A phenylalanine, flanked by prolines in a long loop, marks this site on the Obg domain of the GTPase Obg from Clostridium novyi. Every structure and binding outcome here is computed, and none has been measured.

Target sequence: MFIDTAKILVKSGNGGNGCISFRREKYVAMGGPNGGDGGNGGSVILVADRNLTTLLDFTYRRKYVADNGEDGGNSKCFGKKGEDLYIKVPIGTVVKDVETGKTMVDLAKEGDSYIVARGGKGGKGNYHFATPTRQAPNFAEPGMPGEERMINLEIKLL

Starting minibinder: MLSPAAVEEFERRFDALSDPEAQLALLREVIDRWLRREGPVARRAAERLKELMKRVPGLEDPDVRAQLKEFVLDYIGYAIDPARQ

Modelled complex:
């Protein structure tokens, strides 16, 4: 069965939060801050693939969600980046934002790619905030949110 | 619409203030009034910053308020990034 249009929801991952953490040192009540950064969220990426000729698969799966970035850890442990989600589409697929009606991209060639939802930035851990006068800041930057949108996929008729 | 010139003016106003409550009020104004106008991602970002500000200890410390300003700037830069539009 040939399917030449499909509508899907794409959601990128949120950035992970920065960590609140402090060094544990012998005979010291409160060590300096050592909380690590959160990881970036994963993006949702369309890739044109010559081995696909229909949008049939999108009638079975209509929601695509990339992974969140992991929160930061102690000892300046950087949170792991969320994995990107790659969605293969036929060559000649035109992508439109359903809400705005705007064409986002025409994936005309093998291997053309486009980020349809960009992952959120990870937040800064508290290790950034040590100063000579304040050695124990008890806050960190929250991760930035990802994106969510409905997109229309349409194969150009030649 | 939040512009690079408006961001520069925010920084100048913040840096020129010495009163802690005036600085915090400016941060809340930018979060609630300016960042919220930049679309759904920016609105969610504004909510996260508001929750942070309720929990942050040590607001009497100017270094803490300066760090909150840097977080607001990070979220503004994220929200107005042309690549996200």
């Amino acid at each position: 069965m040939f399917i030449d249009t499909a509508k899907i929801l794409v959601k990128s991952g949120n950035g992970g939060n920065g960590c609140i953490s402090f060094r544990r040192e012998k005979y010291v009540a409160m060590g300096g801050p050592n909380g690590g950064d959160g990881g970036n969220g994963g993006s949702v990426i369309l890739v044109a693939d010559r081995n696909l000729t229909t949008l049939l698969d999108f009638t079975y799966r209509r929601k695509y969600v990339a992974d969140n970035g992991e929160d930061g850890g102690n000892s300046k442990c950087f949170g792991k980046k969320g994995e990107d989600l790659y969605i293969k589409v036929p060559i000649g697929t035109v992508v439109k934002d359903v809400e705005t009606g705007k064409t986002m991209v025409d994936l005309a060639k093998e291997g053309d790619s486009y980020i349809v939802a960009r992952g959120g930035k990870g937040g800064k851990g508290n290790y950034h905030f040590a100063t000579p006068t304040r050695q124990a800041p008890n806050f960190a930057e929250p991760g930035m949110p990802g994106e969510e949108r409905m997109i229309n996929l349409e194969i150009k008729l030649l | 619409m939040l512009s690079p010139a408006a961001v520069e003016e925010f920084e100048r106003r913040f840096d020129a203030l010495s009163d802690p409550e005036a600085q915090l009020a400016l941060l809340r104004e930018v979060i609630d009034r300016w960042l919220r106008r930049e679309g759904p991602v920016a609105r969610r970002a504004a909510e996260r910053l508001k929750e942070l500000m309720k929990r942050v200890p040590g607001l009497e410390d100017p270094d803490v308020r300066a760090q909150l300003k840097e977080f607001v700037l990070d979220y503004i830069g994220y929200a107005i990034d042309p690549a996200r539009q």

The binder lays its third and fourth helices against that phenylalanine, target F139, and the surrounding loops. Each variant is made from the parent, the best design so far, which changes only where stated.

## Variant 1: P4E

Binder P4, in helix 1, has no steady contact with the target. Glutamate here gives a poorer predicted binder, with no reliably modelled pose. The contacts do not explain the loss.

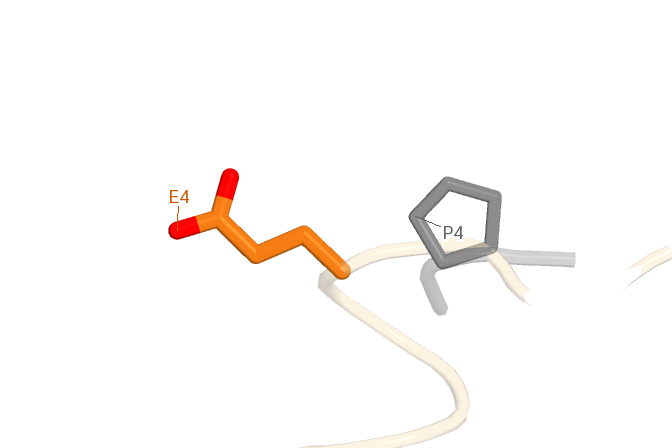
P4E, with the old binder laid onto the new pose, the old side chain gray and the new orange; target residues, otherwise blue, are too distant to draw. Each close-up shows one of several predicted models, with close polar atoms joined by dashes; the discussion ignores those that don't recur across predictions.

## Variant 2: F71L

Binder F71, in helix 4, rests against target F129, F139, A140 and E141. With leucine, predicted binding is about unchanged. The pose is uncertain, so the contacts of the smaller side chain cannot be assigned.

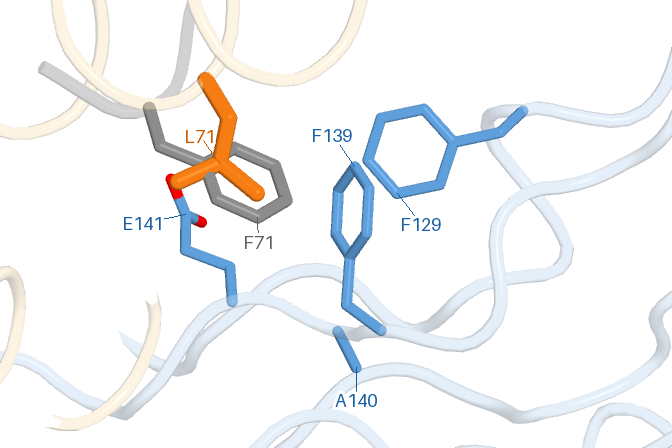
F71L beside target F129, F139, A140 and E141.

## Variant 3: R44V+F71R

Binder R44, in helix 3, touches target P145 and hydrogen-bonds to the G146 backbone, while F71 meets the target's two phenylalanines. The variant is about as good a predicted binder as the parent. In a shifted pose, V44 touches target M144 and P145, and R71 forms a salt bridge with target E141. Repulsion from nearby target K121 and K124 may offset that attraction.

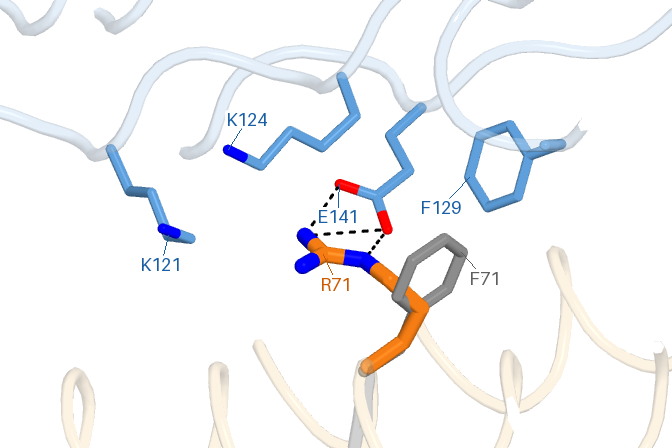
F71R near target K121, K124, F129 and E141, with the old binder overlaid on the new pose.

## Variant 4: R44I+F71K

These mutations again replace the binder's hydrogen bond donor to target G146 and its ring against F129 and F139. The result is a poorer predicted binder. No dependable pose emerges to show why this pair differs from the chemically similar R44V+F71R.

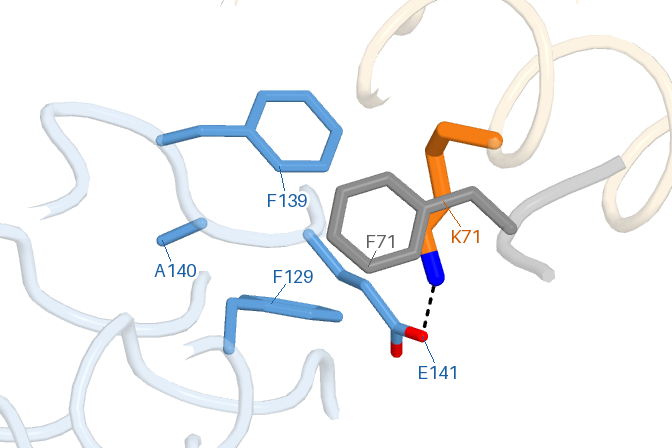
F71K beside target F129, F139, A140 and E141.

## Variant 5: V41M+D63T+Y75H

Binder V41 touches target E147, and D63 has no steady partner. Binder Y75 lies against target E141 and M144 and hydrogen-bonds to the P142 and G143 backbone. The variant is a poorer predicted binder, and its placement is uncertain. Histidine may be too short to replace the tyrosine's bonds, though that mutation is not isolated.

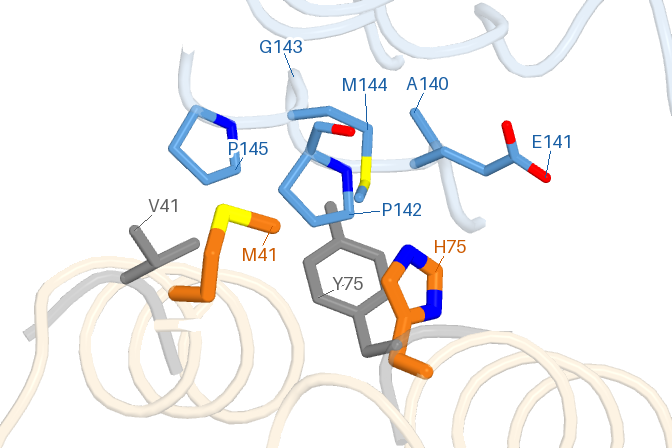
Y75H and V41M near target A140 through P145, with the old binder overlaid on the new pose.

## Variant 6: Y78R+P82F

In helix 4, binder Y78 touches target G120, K121 and M144 and hydrogen-bonds to the P145 backbone; P82 makes no steady contact. Together the mutations yield a better predicted binder, which becomes the parent.

R78 forms a salt bridge with target E141, despite the nearby positive K124, and F82 covers target R118, G119, G120 and M144. Glycines leave their backbone accessible to a flat ring, so the added packing, the charge pair or both may account for the gain.

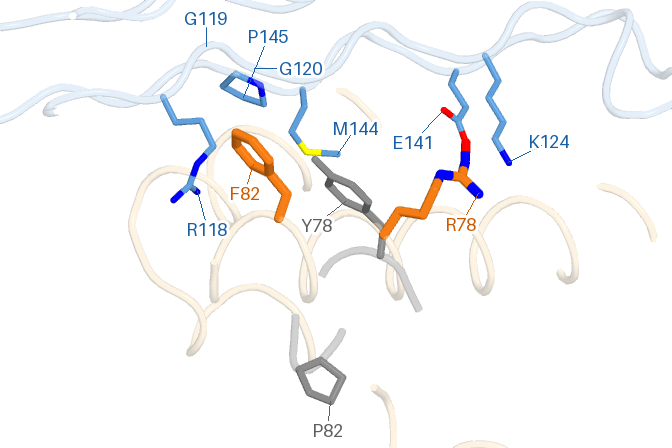
Y78R and P82F near target R118, G119, G120, K124, E141 and M144, with the old binder overlaid on the new pose.

## Variant 7: L49F+R78Q+F82R

Binder L49 grazes target P142, R78 pairs with target E141, and F82 covers target R118 through G120. This combination is a far poorer predicted binder, without a reliable pose. Glutamine cannot form the salt bridge, and R82 may be repelled by target R118.

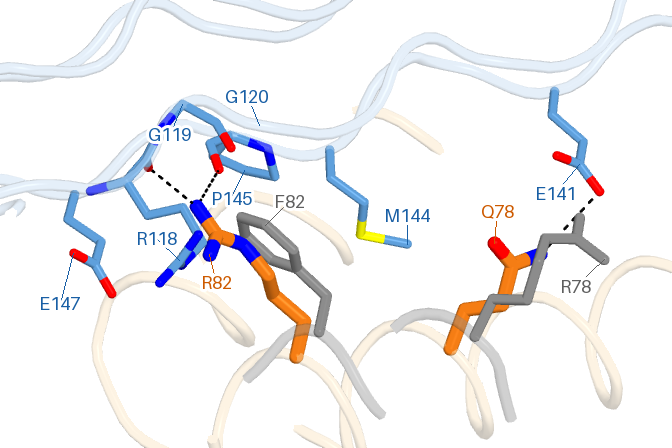
F82R and R78Q near target R118, G119, G120, E141 and M144.

## Variant 8: D63Q+L68Y

Binder D63 lacks a steady contact, and L68 leans on target F139. The variant is neither a better nor a poorer predicted binder. Q63 hydrogen-bonds to the target T133 backbone and touches Q135, while Y68 stays on target F139. The new bond may do little more than replace one to water.

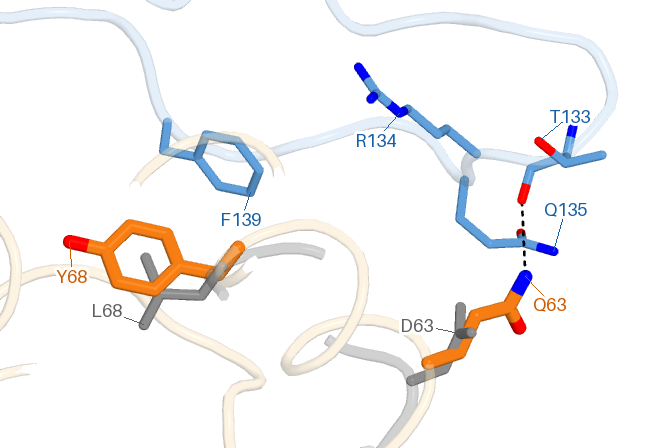
D63Q and L68Y with target T133, R134, Q135 and F139.

## Variant 9: D63A+F71W

Binder D63 has no regular partner, whereas F71 meets target F129 and F139 through E141. A poorer predicted binder results. A63 stays unengaged, and W71 additionally reaches target N126 and P137, but binder A45 loses target P145 and binder F82 loses target R118. The larger ring may disturb the fit elsewhere.

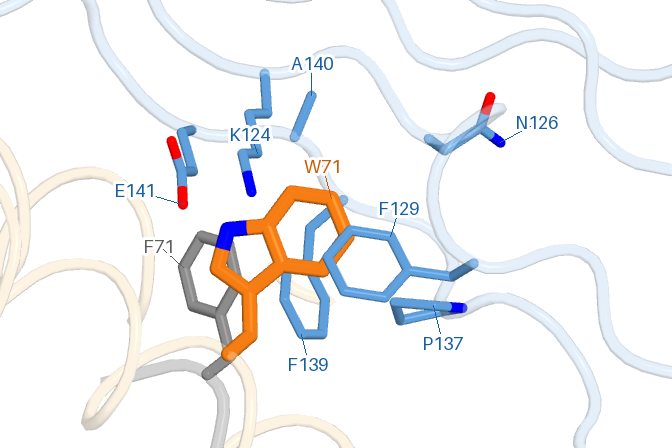
F71W among target N126, F129, P137, F139, A140 and E141.

## Variant 10: R44S+P57Y+F82E

Binder R44 bonds to target G146, loop residue P57 touches target N138, and F82 covers target R118 through G120. The three mutations make a poorer predicted binder. The Y57 backbone hydrogen-bonds to target N138, but S44 loses the G146 bond and E82 touches only target K121. Those losses probably outweigh the gain.

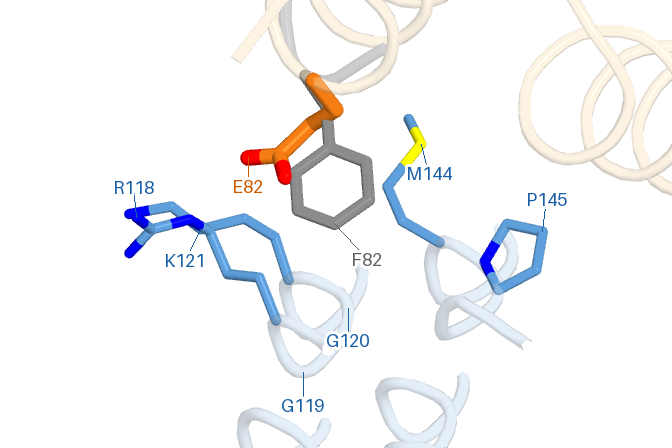
F82E near target R118 through K121, M144 and P145.

## Variant 11: A45F+A79Y

Binder A45 and A79 sit against target P145 and M144, respectively. With aromatic residues at both, the design is a far poorer predicted binder and has no trustworthy pose. The alanines probably allow a close approach that one or both rings obstruct.

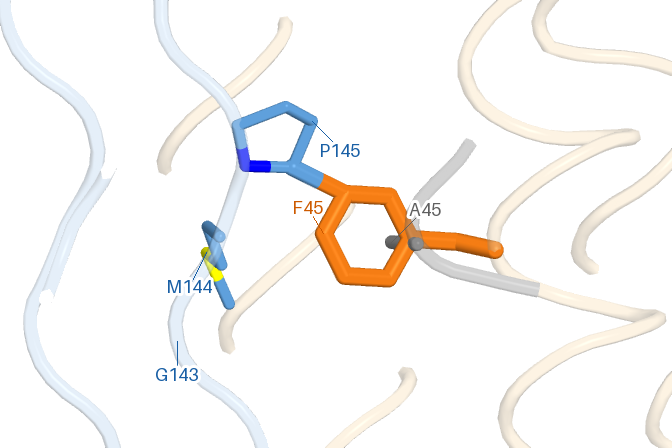
A45F beside target G143, M144 and P145.

## Variant 12: Q67I+A79Q+F82R

Binder Q67 touches target R134 and hydrogen-bonds to the Q135 backbone. Binder A79 and F82 share target M144, with F82 extending to R118. The variant proves a far poorer predicted binder and cannot be placed reliably. A lost hydrogen bond, crowding and charge repulsion are all plausible causes.

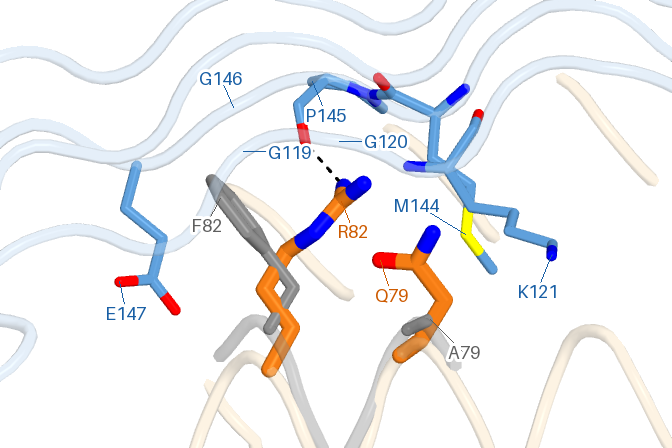
F82R and A79Q near target G119 through K121 and M144 through E147, with the old binder overlaid on the new pose.

## Variant 13: Q67Y+F82S

Binder Q67 engages target R134 and Q135, while F82 lies over target G119 and G120 at the other end of helix 4. This pair is a poorer predicted binder. Y67 hydrogen-bonds to the target F129 backbone and contacts F129, R134, P137 and F139, but S82 only brushes target K121 and M144. The tyrosine apparently does not compensate for the missing phenylalanine.

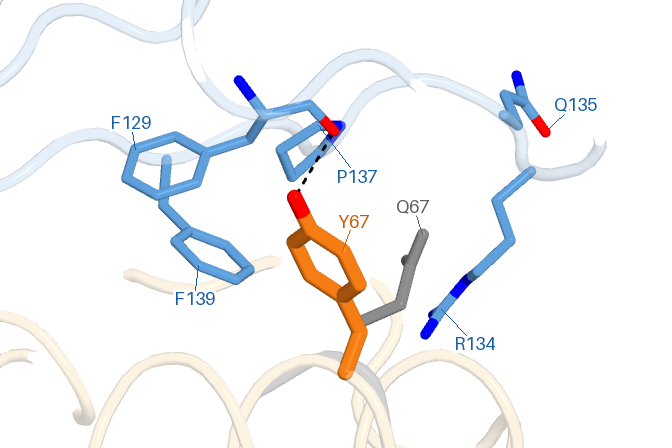
Q67Y among target F129, R134, Q135, P137 and F139.

## Variant 14: L52A+R55E+F71I

In the parent, L52 and F71 both press on target F139, with F71 also touching F129, A140 and E141; binder R55 has no steady contact. The variant is a far better predicted binder and is carried forward.

A52 touches target F139 and P142, I71 meets target F129, P137 and F139, and E55 remains unengaged. Binder L49 also reaches F139, and R78 gains a hydrogen bond to the target G122 backbone. Smaller side chains may let F139 settle between the helices, although no single mutation can be credited, and F71L alone brought no gain.

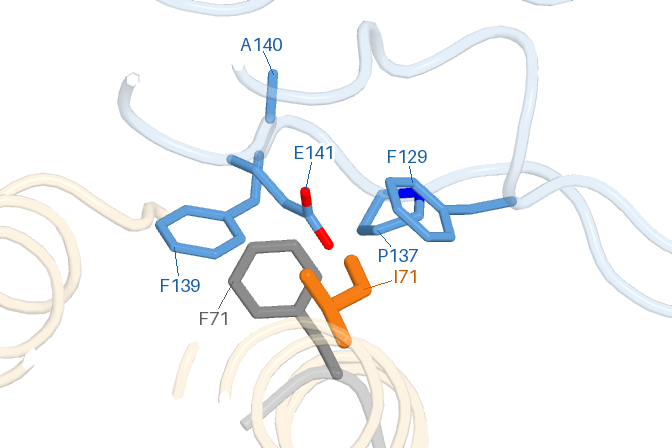
F71I among target F129, P137, F139, A140 and E141.

## Variant 15: V41Y+R78Y

Binder V41 touches target E147, while R78 pairs with target E141 and bonds to G122. Two tyrosines make a far poorer predicted binder. Y41 hydrogen-bonds to the target P145 backbone and Y78 to target K124, but the salt bridge disappears and binder Y75 also leaves E141. Losing that charge pair may be costly, as may the bulk at position 41.

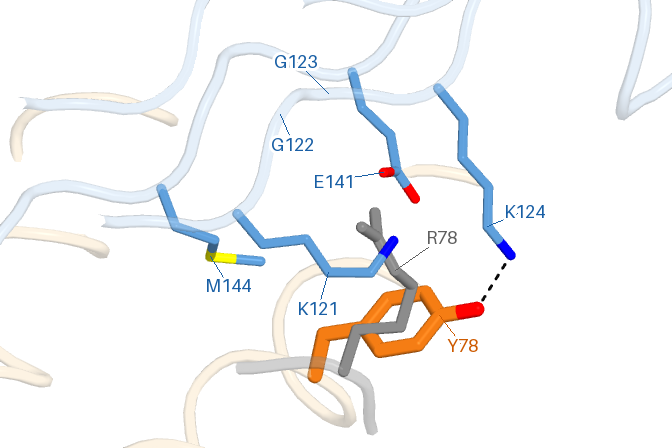
R78Y near target K121 through K124, E141 and M144.

## Variant 16: V7R

Binder V7, in helix 1, makes no lasting target contact. Arginine gives a better predicted binder, which becomes the parent. R7 is likewise unengaged, while binder L49 loses target F139, and binder D74 loses both its salt bridge to target K124 and its proximity to the like-charged E141. These contacts offer no clear explanation.

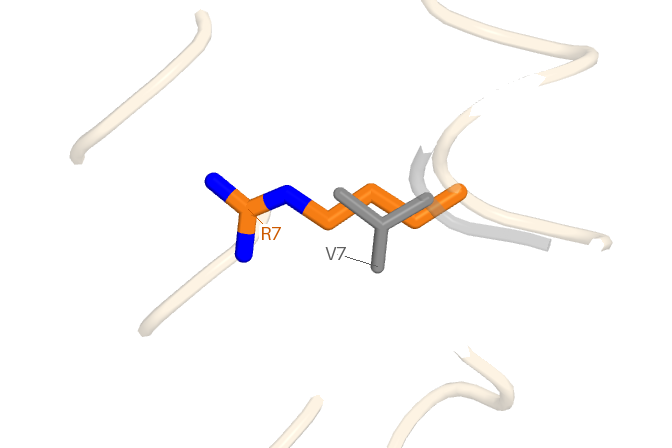
V7R, with no target residue near enough to draw.

## Variant 17: A52L+I71F+F82P

These mutations restore starting residues. Binder A52 and I71 flank target F139, while F82 touches target R118 and G119 and hydrogen-bonds to R118 through its own backbone. The reversion is a far poorer predicted binder with no dependable pose, consistent with renewed crowding around F139, lost packing at position 82, or both.

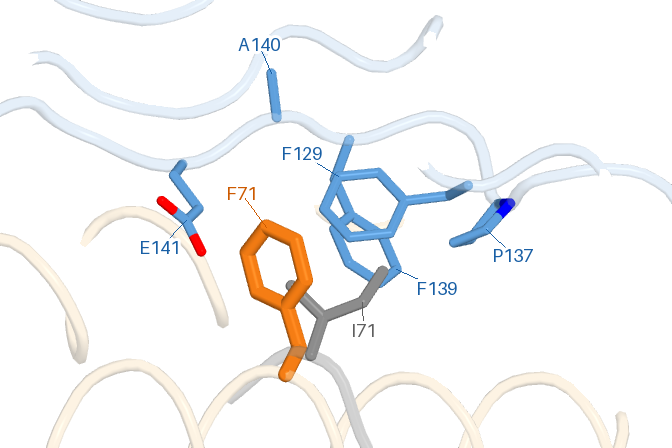
I71F among target F129, P137, F139, A140 and E141.

## The final design

The best design is variant 16, carrying V7R+L52A+R55E+F71I+Y78R+P82F. It is a far better predicted binder than the start, and its interface is modelled with confidence.

Final sequence: MLSPAAREEFERRFDALSDPEAQLALLREVIDRWLRREGPVARRAAERLKEAMKEVPGLEDPDVRAQLKEIVLDYIGRAIDFARQ

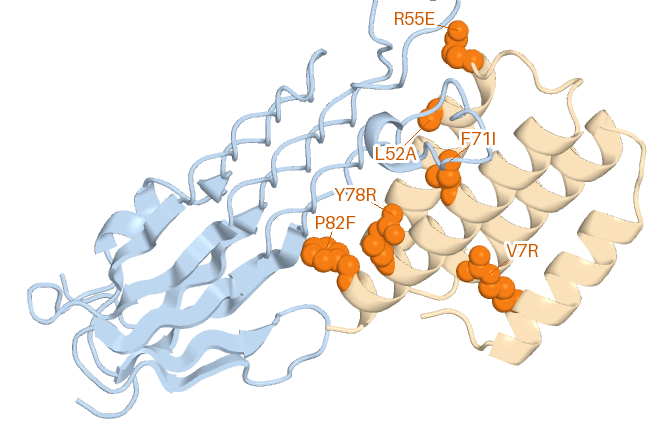
The final complex, with the target pale blue, the binder pale orange and side chains that differ from the start as orange spheres.

The predictions favor a roomy hydrophobic pocket for target F139, lined by binder A52, M53, V56, L68 and I71. They also favor arginine at 78 opposite target E141 together with phenylalanine at 82 against target R118 and G119, a pair whose separate contributions are unresolved. Binder R44, R48 and Q67 supply polar side chains that bond to the target backbone, Y75 covers target E141, P142 and M144, and the small A45 and A79 fit against target P145 and M144.

Changes to avoid, judging from combined mutations, are bulk at binder positions 45 and 79, tryptophan at 71, a neutral residue at 78, and charged or small residues at 82. Added contacts in one place do not reliably improve predicted binding when packing or charge pairing is lost in another.